# Mutating a nanobody against a bacterial DUF4442 protein

The target is a bacterial DUF4442 domain-containing protein.

Target sequence: MPLPTELARHLTEEKIAFVQRSGLRAEVLEPGYVRLRMPGAGNENHIGSMYAGALFTLAELPGGALFLTSFDSARFYPIVKEMTLRFRRPAKGDIRVEARLDAERIRQLETEAGERGKAEYSLELQLTDEQGEVVAESAALYQLRSHARP

Starting nanobody, numbered sequentially along the chain: QVQLVETGGGLVQPGGSLRLSCTASGFTIGDADMNWVRQAPGKGLEWLSLIEKKNGKKSYADSVKGRFTISRDNAKNTLYLQMNSLQPDDTAVYFCARIIYFNRGGGLIARAHWGQGTQVTVSS

Predicted structure:
Amino acid sequence: MPLPTELARHLTEEKIAFVQRSGLRAEVLEPGYVRLRMPGAGNENHIGSMYAGALFTLAELPGGALFLTSFDSARFYPIVKEMTLRFRRPAKGDIRVEARLDAERIRQLETEAGERGKAEYSLELQLTDEQGEVVAESAALYQLRSHARP
Amino acid sequence: QVQLVETGGGLVQPGGSLRLSCTASGFTIGDADMNWVRQAPGKGLEWLSLIEKKNGKKSYADSVKGRFTISRDNAKNTLYLQMNSLQPDDTAVYFCARIIYFNRGGGLIARAHWGQGTQVTVSS
Repeated sequence: MPLPTELARHLTEEKIAFVQRSGLRAEVLEPGYVRLRMPGAGNENHIGSMYAGALFTLAELPGGALFLTSFDSARFYPIVKEMTLRFRRPAKGDIRVEARLDAERIRQLETEAGERGKAEYSLELQLTDEQGEVVAESAALYQLRSHARP
Repeated sequence: QVQLVETGGGLVQPGGSLRLSCTASGFTIGDADMNWVRQAPGKGLEWLSLIEKKNGKKSYADSVKGRFTISRDNAKNTLYLQMNSLQPDDTAVYFCARIIYFNRGGGLIARAHWGQGTQVTVSS
């Protein structure tokens, strides 16, 4: 069974030291949907925009957070196969990202990974500023794998 | 193999107290983050408390803070939840959970092991 929301929040915000120092917050954590925020304050680059490493962190974490709320971590684990981040414009202020997988897709992935040992899925995300402008885009390829695979 | 067995559930009157136990085998309980989680009838899972591996730092959900106490006894390989001032909305199946972390190419990765659960019913 997926983890309870507040445990997933704790893991997302506090268990990775770099993430904790960044001040990243999980604004929404639900089965099939997450929204994360990277604060601008404390994460600026040398010219006042958000540091690219902070943007990458914001783009990378939704896959893990979504896994914790949506998949059975007693049976499965994800690995990231590849990820790209495309920078569109300077990121000023707080930056947000949303990630979604619907319940039917989650069930299909767990079924396939349970039967075949692995299943692939991708996330294509947009990172947005407070005005809703896209400042960066990410694409990531994951494998959901079974712990019990022979 | 890892096994978690919860005991100590039962029927209790409002305002009463109960102590749950979770006996672990296949690992040393002080080497893992250990959690209490409950599921009320018709509801999703609710996290209650965490005791961190090694250092024993304790955390509580706001809904139980001040009423519930997590602890462990490493010699008995057992996790405890002391529950005081119980009310009818504490009625649920209570689970202990072992959470371990491991690196498999980056990102946030955790594996959960669940016990079978123990029923707590708070009713007059």

Every structure and binding effect described here is a computational prediction, not a measurement.

## Ala110Leu

Ala110, in the binder's CDR3 loop, only grazes the target's Leu11, Phe67, Leu68 and Ser73. With leucine here, the variant is predicted to bind more weakly than the starting design and is dropped.

Leu110 rests against target Leu68, but binder Tyr101 loses target Leu11, and the backbone of binder Gly107 loses its hydrogen bond to target Glu60. Leucine suits this oily patch chemically, so the cost may lie in how the surrounding loop accommodates it.

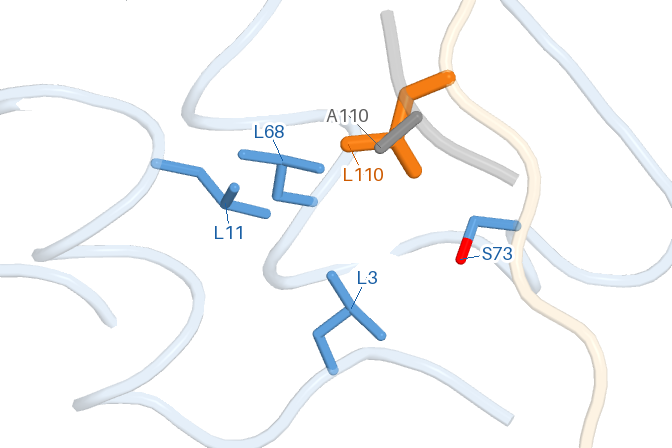
Ala110Leu, with the old side chain in gray, the new one in orange, and target Leu3, Leu11, Leu68 and Ser73 in blue. Throughout, dashed lines are the polar contacts of just the one model drawn; the text follows the consensus of the predictions, so the two can differ.

## Gly105Thr + Gly107Arg

In CDR3, Gly105 brushes target Val80, while Gly107 makes the backbone hydrogen bond to target Glu60. This pair is predicted to bind more weakly than the start.

Arg107 forms a salt bridge with Glu60 and reaches Val80, but Thr105 finds no lasting partner. Binder Phe102 and Arg104 lose target His147 and Tyr77, respectively. Glycine permits unusual backbone angles, so replacing both may reshape the loop.

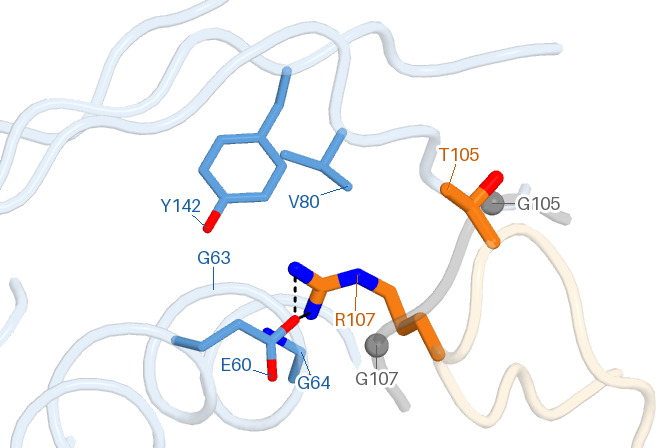
Gly105Thr + Gly107Arg, with target Glu60, Gly64, Val80 and Tyr142.

## Gly105Thr + Arg111Ser

The same mutation beside target Val80 now accompanies one at CDR3's Arg111, which lies against target His147. The prediction is weaker binding, so the starting design stays.

Ser111 touches target Ser73 instead, and Thr105 still only skims Val80. Binder Arg104 shifts from target Tyr77 to Ile79, and binder Ile99 loses target Leu7. The lost packing may matter, though neither mutation can be singled out.

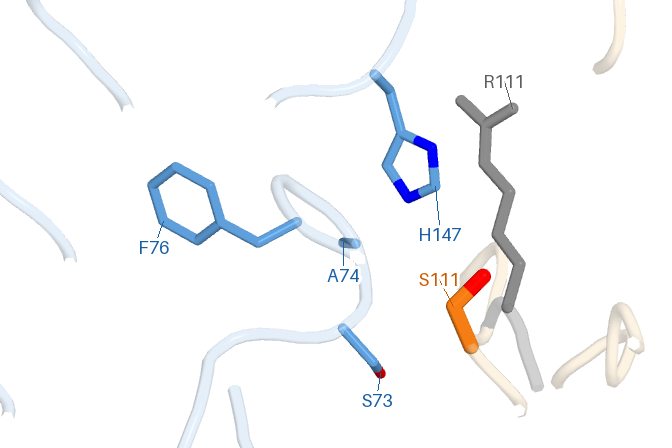
Arg111Ser, with target Ser73, Ala74, Phe76 and His147.

## Leu50Thr + Ala110Thr

Leu50, in CDR2, sits against the target's helical His10, and binder Ala110 lies at the edge of the patch around target Leu68. With threonine at both, the variant is predicted to bind about as tightly as the start, which remains the best design so far.

Thr50 gives up His10 and just reaches target Leu7, while Thr110 settles against Leu68. The bond from binder Gly107 to target Glu60 disappears, suggesting that it is not indispensable. Gains and losses may simply cancel.

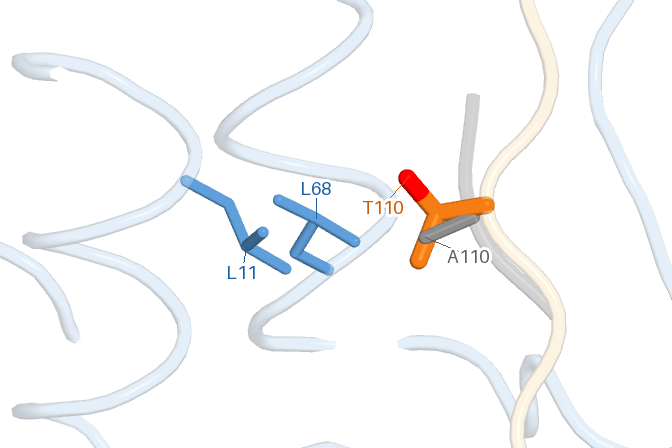
Ala110Thr, with target Leu11 and Leu68.

## Ala110Phe

An aromatic ring replaces the methyl group of binder Ala110, which makes only faint contact with the target's helices. The variant is predicted to bind more weakly and is set aside.

Phe110 meets target Leu11 and Leu68, and the backbone of binder Ala112 now bonds to the backbone of target Ser73. These reasonable-looking contacts do not explain the result.

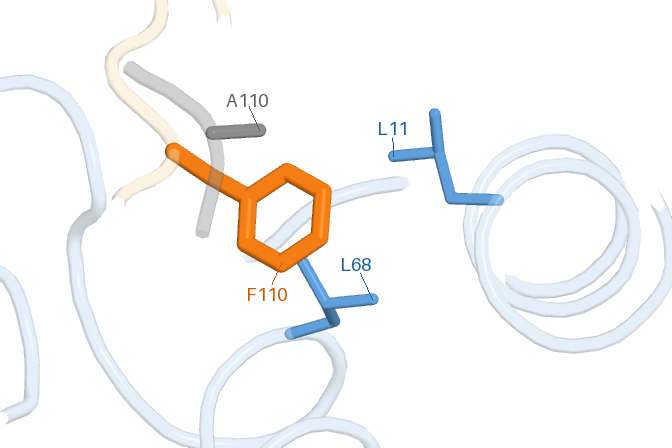
Ala110Phe, with target Leu11 and Leu68.

## Arg104Gly + Ala110Leu

CDR3's Arg104 leans on Tyr77 in a target strand, while binder Ala110 lightly touches the patch around target Leu68. This combination is predicted to bind far more weakly than the start.

The modelled placement is too uncertain for contacts to be read. Since Ala110Leu alone costs less, Arg104Gly probably adds to the damage, perhaps by removing packing and loosening the loop.

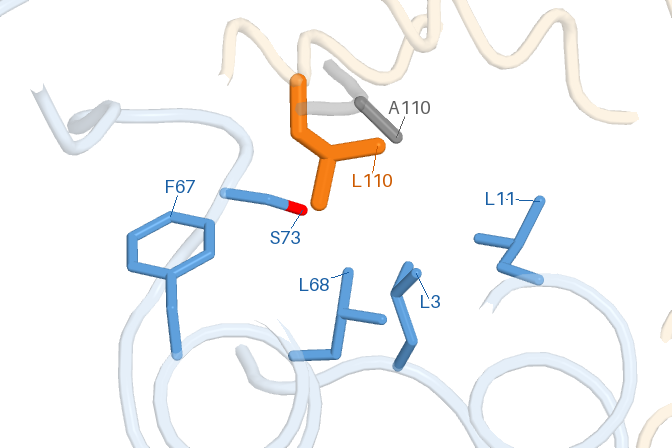
Ala110Leu, with target Leu3, Leu11, Phe67, Leu68 and Ser73.

## Gly105Lys + Ala110Ile

Both of these small CDR3 residues have only glancing contacts, Gly105 with target Val80 and Ala110 around target Leu68. Enlarging them gives weaker predicted binding, and neither mutation is kept.

Ile110 contacts target Leu11 and Leu68. Lys105 lies along target Ile79, but brings its positive charge near target Arg145. That repulsion may help outweigh the added packing and a new salt bridge from binder Glu52 to target Lys15.

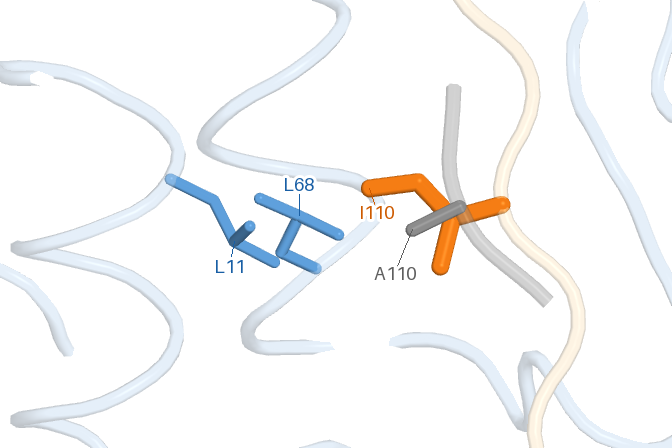
Ala110Ile, with target Leu11 and Leu68.

## Phe102Tyr + Gly107His

In CDR3, Phe102 nestles against target Tyr77 and His147, and Gly107 bonds through its backbone to target Glu60. Compared with the start, the variant is predicted to bind more weakly.

His107 both touches and hydrogen-bonds to Glu60. Tyr102 keeps Tyr77 but loses His147, and binder Asn35 parts from target Leu7. Either the added hydroxyl or the loss of a flexible glycine could be responsible.

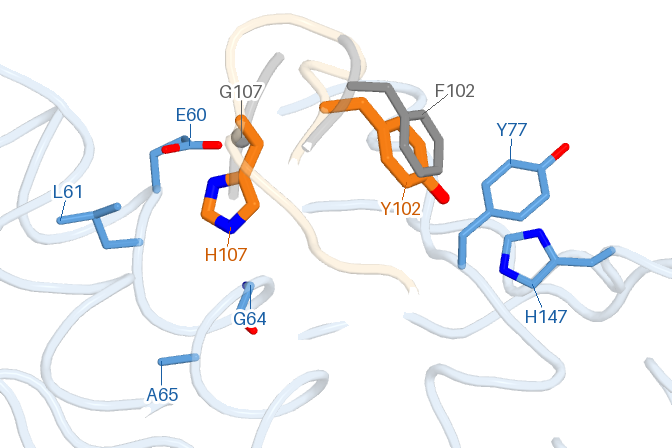
Phe102Tyr + Gly107His, with target Glu60, Leu61, Tyr77 and His147.

## Ala110Ser

Serine adds a hydroxyl to binder Ala110, whose light contacts are mostly with hydrophobic target residues. Binding is predicted to weaken, so alanine stays.

Ser110 touches target Phe67 and makes a backbone hydrogen bond to target His147. Meanwhile, binder Phe102, Arg104 and Gly107 lose their respective contacts with target His147, Tyr77 and Glu60. Even a small change here seems to travel along the loop, so bulk alone cannot explain this position.

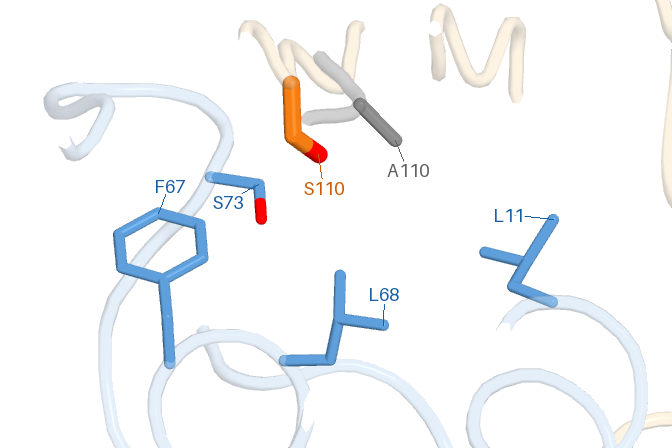
Ala110Ser, with target Leu11, Phe67, Leu68 and Ser73.

## Asn35Tyr

Asn35, in CDR1, rests on Leu7 in the target's first helix. The tyrosine variant is predicted to bind more weakly than the start.

Tyr35 still contacts Leu7, and binder Trp114 gains target Leu3, but binder Ala112 loses its hydrogen bond to target Ser73. The larger ring may nudge the whole nanobody into a less favorable seat.

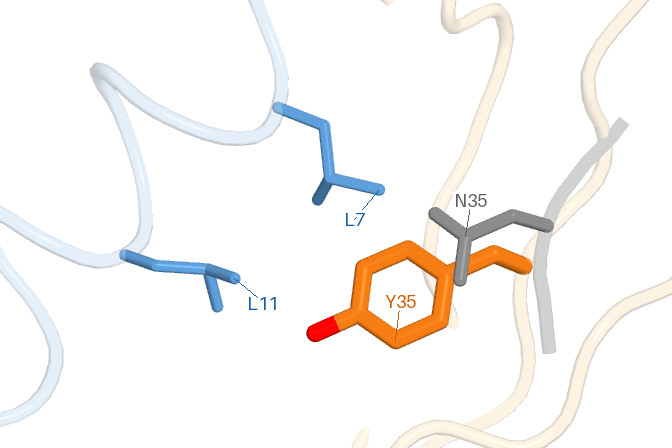
Asn35Tyr, with target Leu7 and Leu11.

## Arg104Thr + Arg111Leu

These CDR3 arginines lie against target rings, Arg104 on Tyr77 and Arg111 on His147. With shorter, neutral replacements, the nanobody is predicted to bind far more weakly, and the variant is discarded.

No reliable model of the complex emerges. Arginine's long chain and flat tip suit packing against rings, so replacing both may remove important support for the loop.

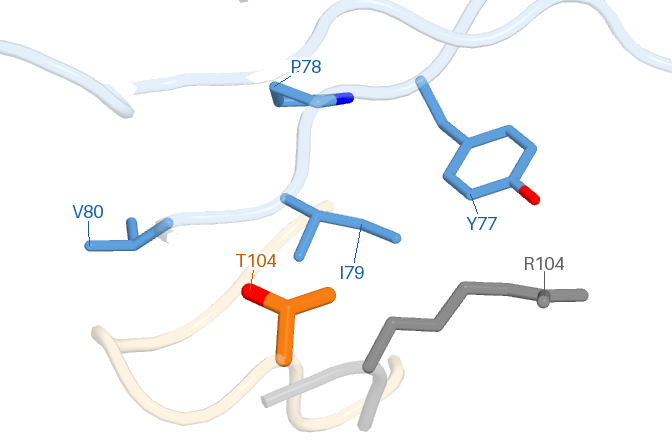
Arg104Thr, with target Tyr77, Pro78, Ile79 and Val80.

## Arg104Ile + Arg111Ser

The same binder arginines, partners of target Tyr77 and His147, now become isoleucine and serine. Predicted binding is weaker than for the starting design.

Ile104 covers target Tyr77 and Ile79. Ser111 sits against target Ser73 and hydrogen-bonds to its backbone, as well as to His147. Nothing in these contacts accounts for the decline, though the arginines' reach or charge may contribute.

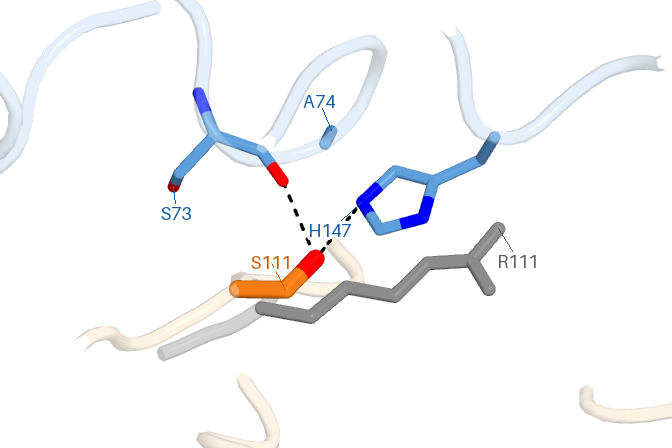
Arg111Ser, with target Ser73, Ala74 and His147.

## Tyr101Thr + Ala112Gly

CDR3's Tyr101 spans target Leu11 and Lys15, and Ala112, later in the loop, bonds through its backbone to target Ser73. Shrinking both yields a variant predicted to bind far more weakly than the start.

Thr101 keeps Leu11 but loses Lys15, and Gly112 retains the hydrogen bond. Binder Asn35 and Phe102 lose target Leu7 and His147, respectively. Less aromatic packing and a floppier backbone are both plausible causes.

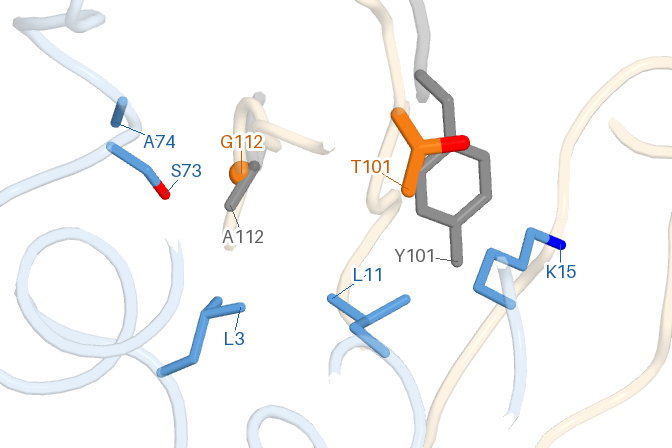
Tyr101Thr + Ala112Gly, with target Leu11, Lys15, Ser73 and Ala74.

## Arg104Ile

Here binder Arg104, which leans on target Tyr77, changes on its own. The variant is predicted to bind more weakly, leaving the starting design in place.

Ile104 only skims the target strand from Tyr77 to Val80, and a new backbone hydrogen bond from binder Gly106 to target Glu60 does not compensate. Isoleucine is shorter and branches close to the backbone, so it may be a poor substitute for arginine's flexible reach.

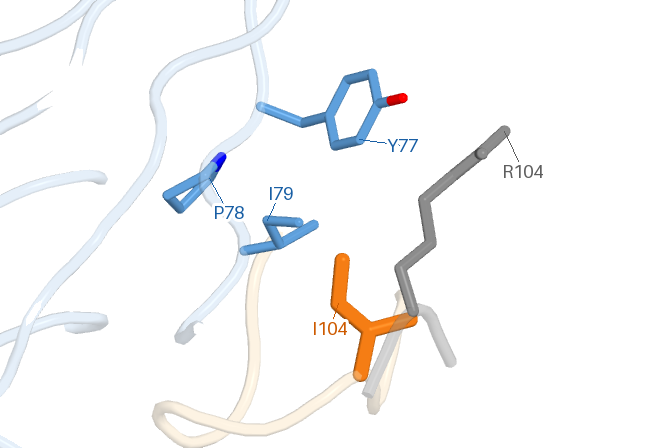
Arg104Ile, with target Tyr77, Pro78 and Ile79.

## Ala112Thr

Ala112, near the end of CDR3, holds Ser73 in a target loop through a backbone hydrogen bond. With threonine, the nanobody is predicted to bind more tightly, and this becomes the best design so far.

Thr112 pairs backbone to backbone with Ser73, packs against it, and hydrogen-bonds to the backbone of target Ala74. Binder Arg104 gains target Ile79, and new backbone bonds join binder Arg104 to target Val80 and binder Gly106 to target Gly64.

With both a hydroxyl and a methyl group, threonine probably anchors CDR3 better at this polar spot. That apparently outweighs losing the salt bridge from binder Asp33 to target Lys15 and the contacts of binder Asn35 and Ile99 with target Leu7.

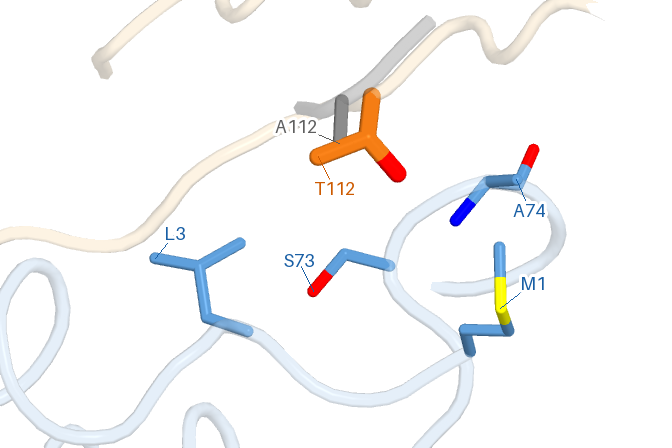
Ala112Thr, with target Met1, Leu3, Ser73 and Ala74.

## Gly106Ala + Leu108Phe

In the design carrying Thr112, CDR3's Gly106 makes backbone hydrogen bonds to target Glu60 and Gly64, while binder Leu108 sits among target Leu11, Lys15 and Ile16. The double mutant is predicted to bind more weakly than that design and is not kept.

Ala106 merely brushes Glu60, and Phe108 holds Leu11 and Ile16 but not Lys15. Binder Asp33 regains its salt bridge, yet binder Arg104 loses its bond to target Val80. The extra bulk may keep the loop's backbone from lying close to the target.

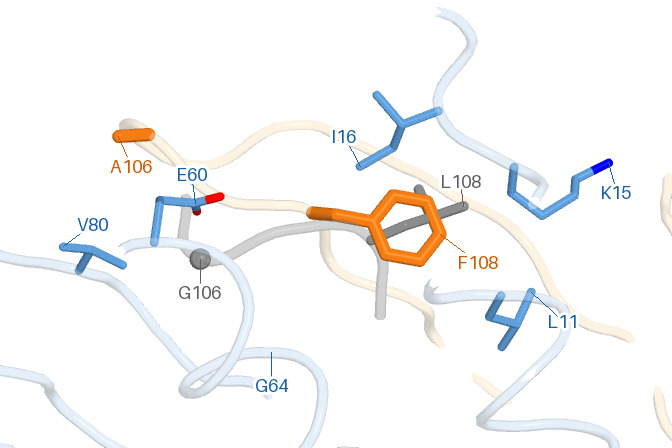
Gly106Ala + Leu108Phe, with target Leu11, Lys15, Ile16, Glu60 and Gly64.

## Ile109Ser + Ala110Leu

With Thr112 in place, CDR3's Ile109 contacts target Gly64, Phe67, Leu68 and Pro78. Its neighbor Ala110 touches target Leu3 and makes a backbone hydrogen bond to target Ser73. Changing both gives a variant predicted to bind far more tightly than the best design so far, and both mutations are kept.

Ser109 rests on Pro78 and hydrogen-bonds to its backbone, while Leu110 takes over Phe67 and Leu68. Binder Asp33 and Gly107 regain target Lys15 and Glu60, respectively, although the backbone pairings with target Val80 and Gly64 go.

Ala110Leu alone weakens predicted binding in the starting design, so context matters. Trimming residue 109 may free the hydrophobic patch for leucine, but Ile109Ser is never tried alone, and Thr112 may also contribute.

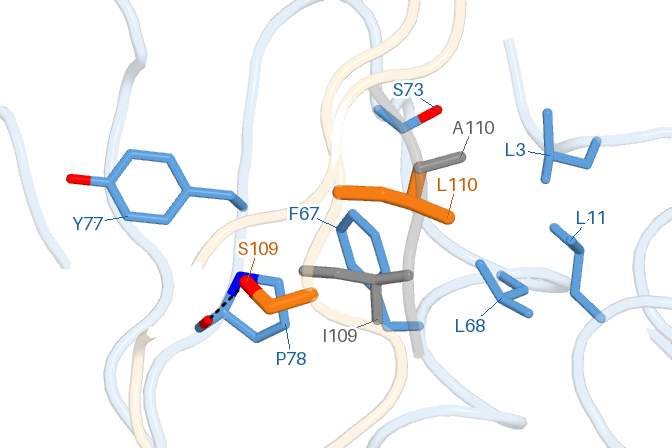
Ile109Ser + Ala110Leu, with target Phe67, Leu68, Ser73 and Pro78.

## Ile109Ser + Ala110Leu + Ala112Thr

The best design overall carries these three CDR3 mutations. It is predicted to bind far more tightly than the start, with a confidently modelled interface.

Final sequence: QVQLVETGGGLVQPGGSLRLSCTASGFTIGDADMNWVRQAPGKGLEWLSLIEKKNGKKSYADSVKGRFTISRDNAKNTLYLQMNSLQPDDTAVYFCARIIYFNRGGGLSLRTHWGQGTQVTVSS

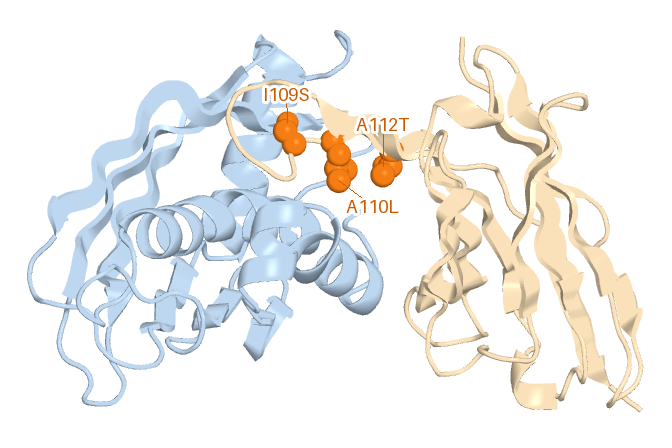
The whole final complex, with the target in pale blue, the binder in pale orange, and the Ile109Ser, Ala110Leu and Ala112Thr side chains as orange spheres.

## What this target wants from a binder

The predictions favor a CDR3 that offers hydrophobic side chains to the target's helices and small hydroxyl-bearing ones to its exposed backbone. Binder Leu108 and Leu110 together cover the surface around target Leu11, Ile16, Phe67 and Leu68. Binder Ser109 bonds to target Pro78, and binder Thr112 to target Ser73 and Ala74.

Around that core, the predictions favor keeping the binder's aromatics and arginines: Tyr101 on target Lys15, and Phe102, Arg104 and Arg111 around target Tyr77 and His147. In the final model, the binder's acidic Asp33 and Glu52 pair with Lys15, while its Asn35 and hydrophobic framework residues Val37, Leu45 and Trp47 cradle the target's N-terminal stretch.

They disfavor shortening binder Arg104, putting tyrosine at binder position 35, and possibly placing positive charge near target Arg145. Every variant replacing a binder glycine at 105 to 107 also has weaker predicted binding, though each carries a second mutation. Finally, filling position 110 alone does not pay with the residues tried: leucine is favored there only in the company of Ser109 and Thr112, so these neighbors are best designed together.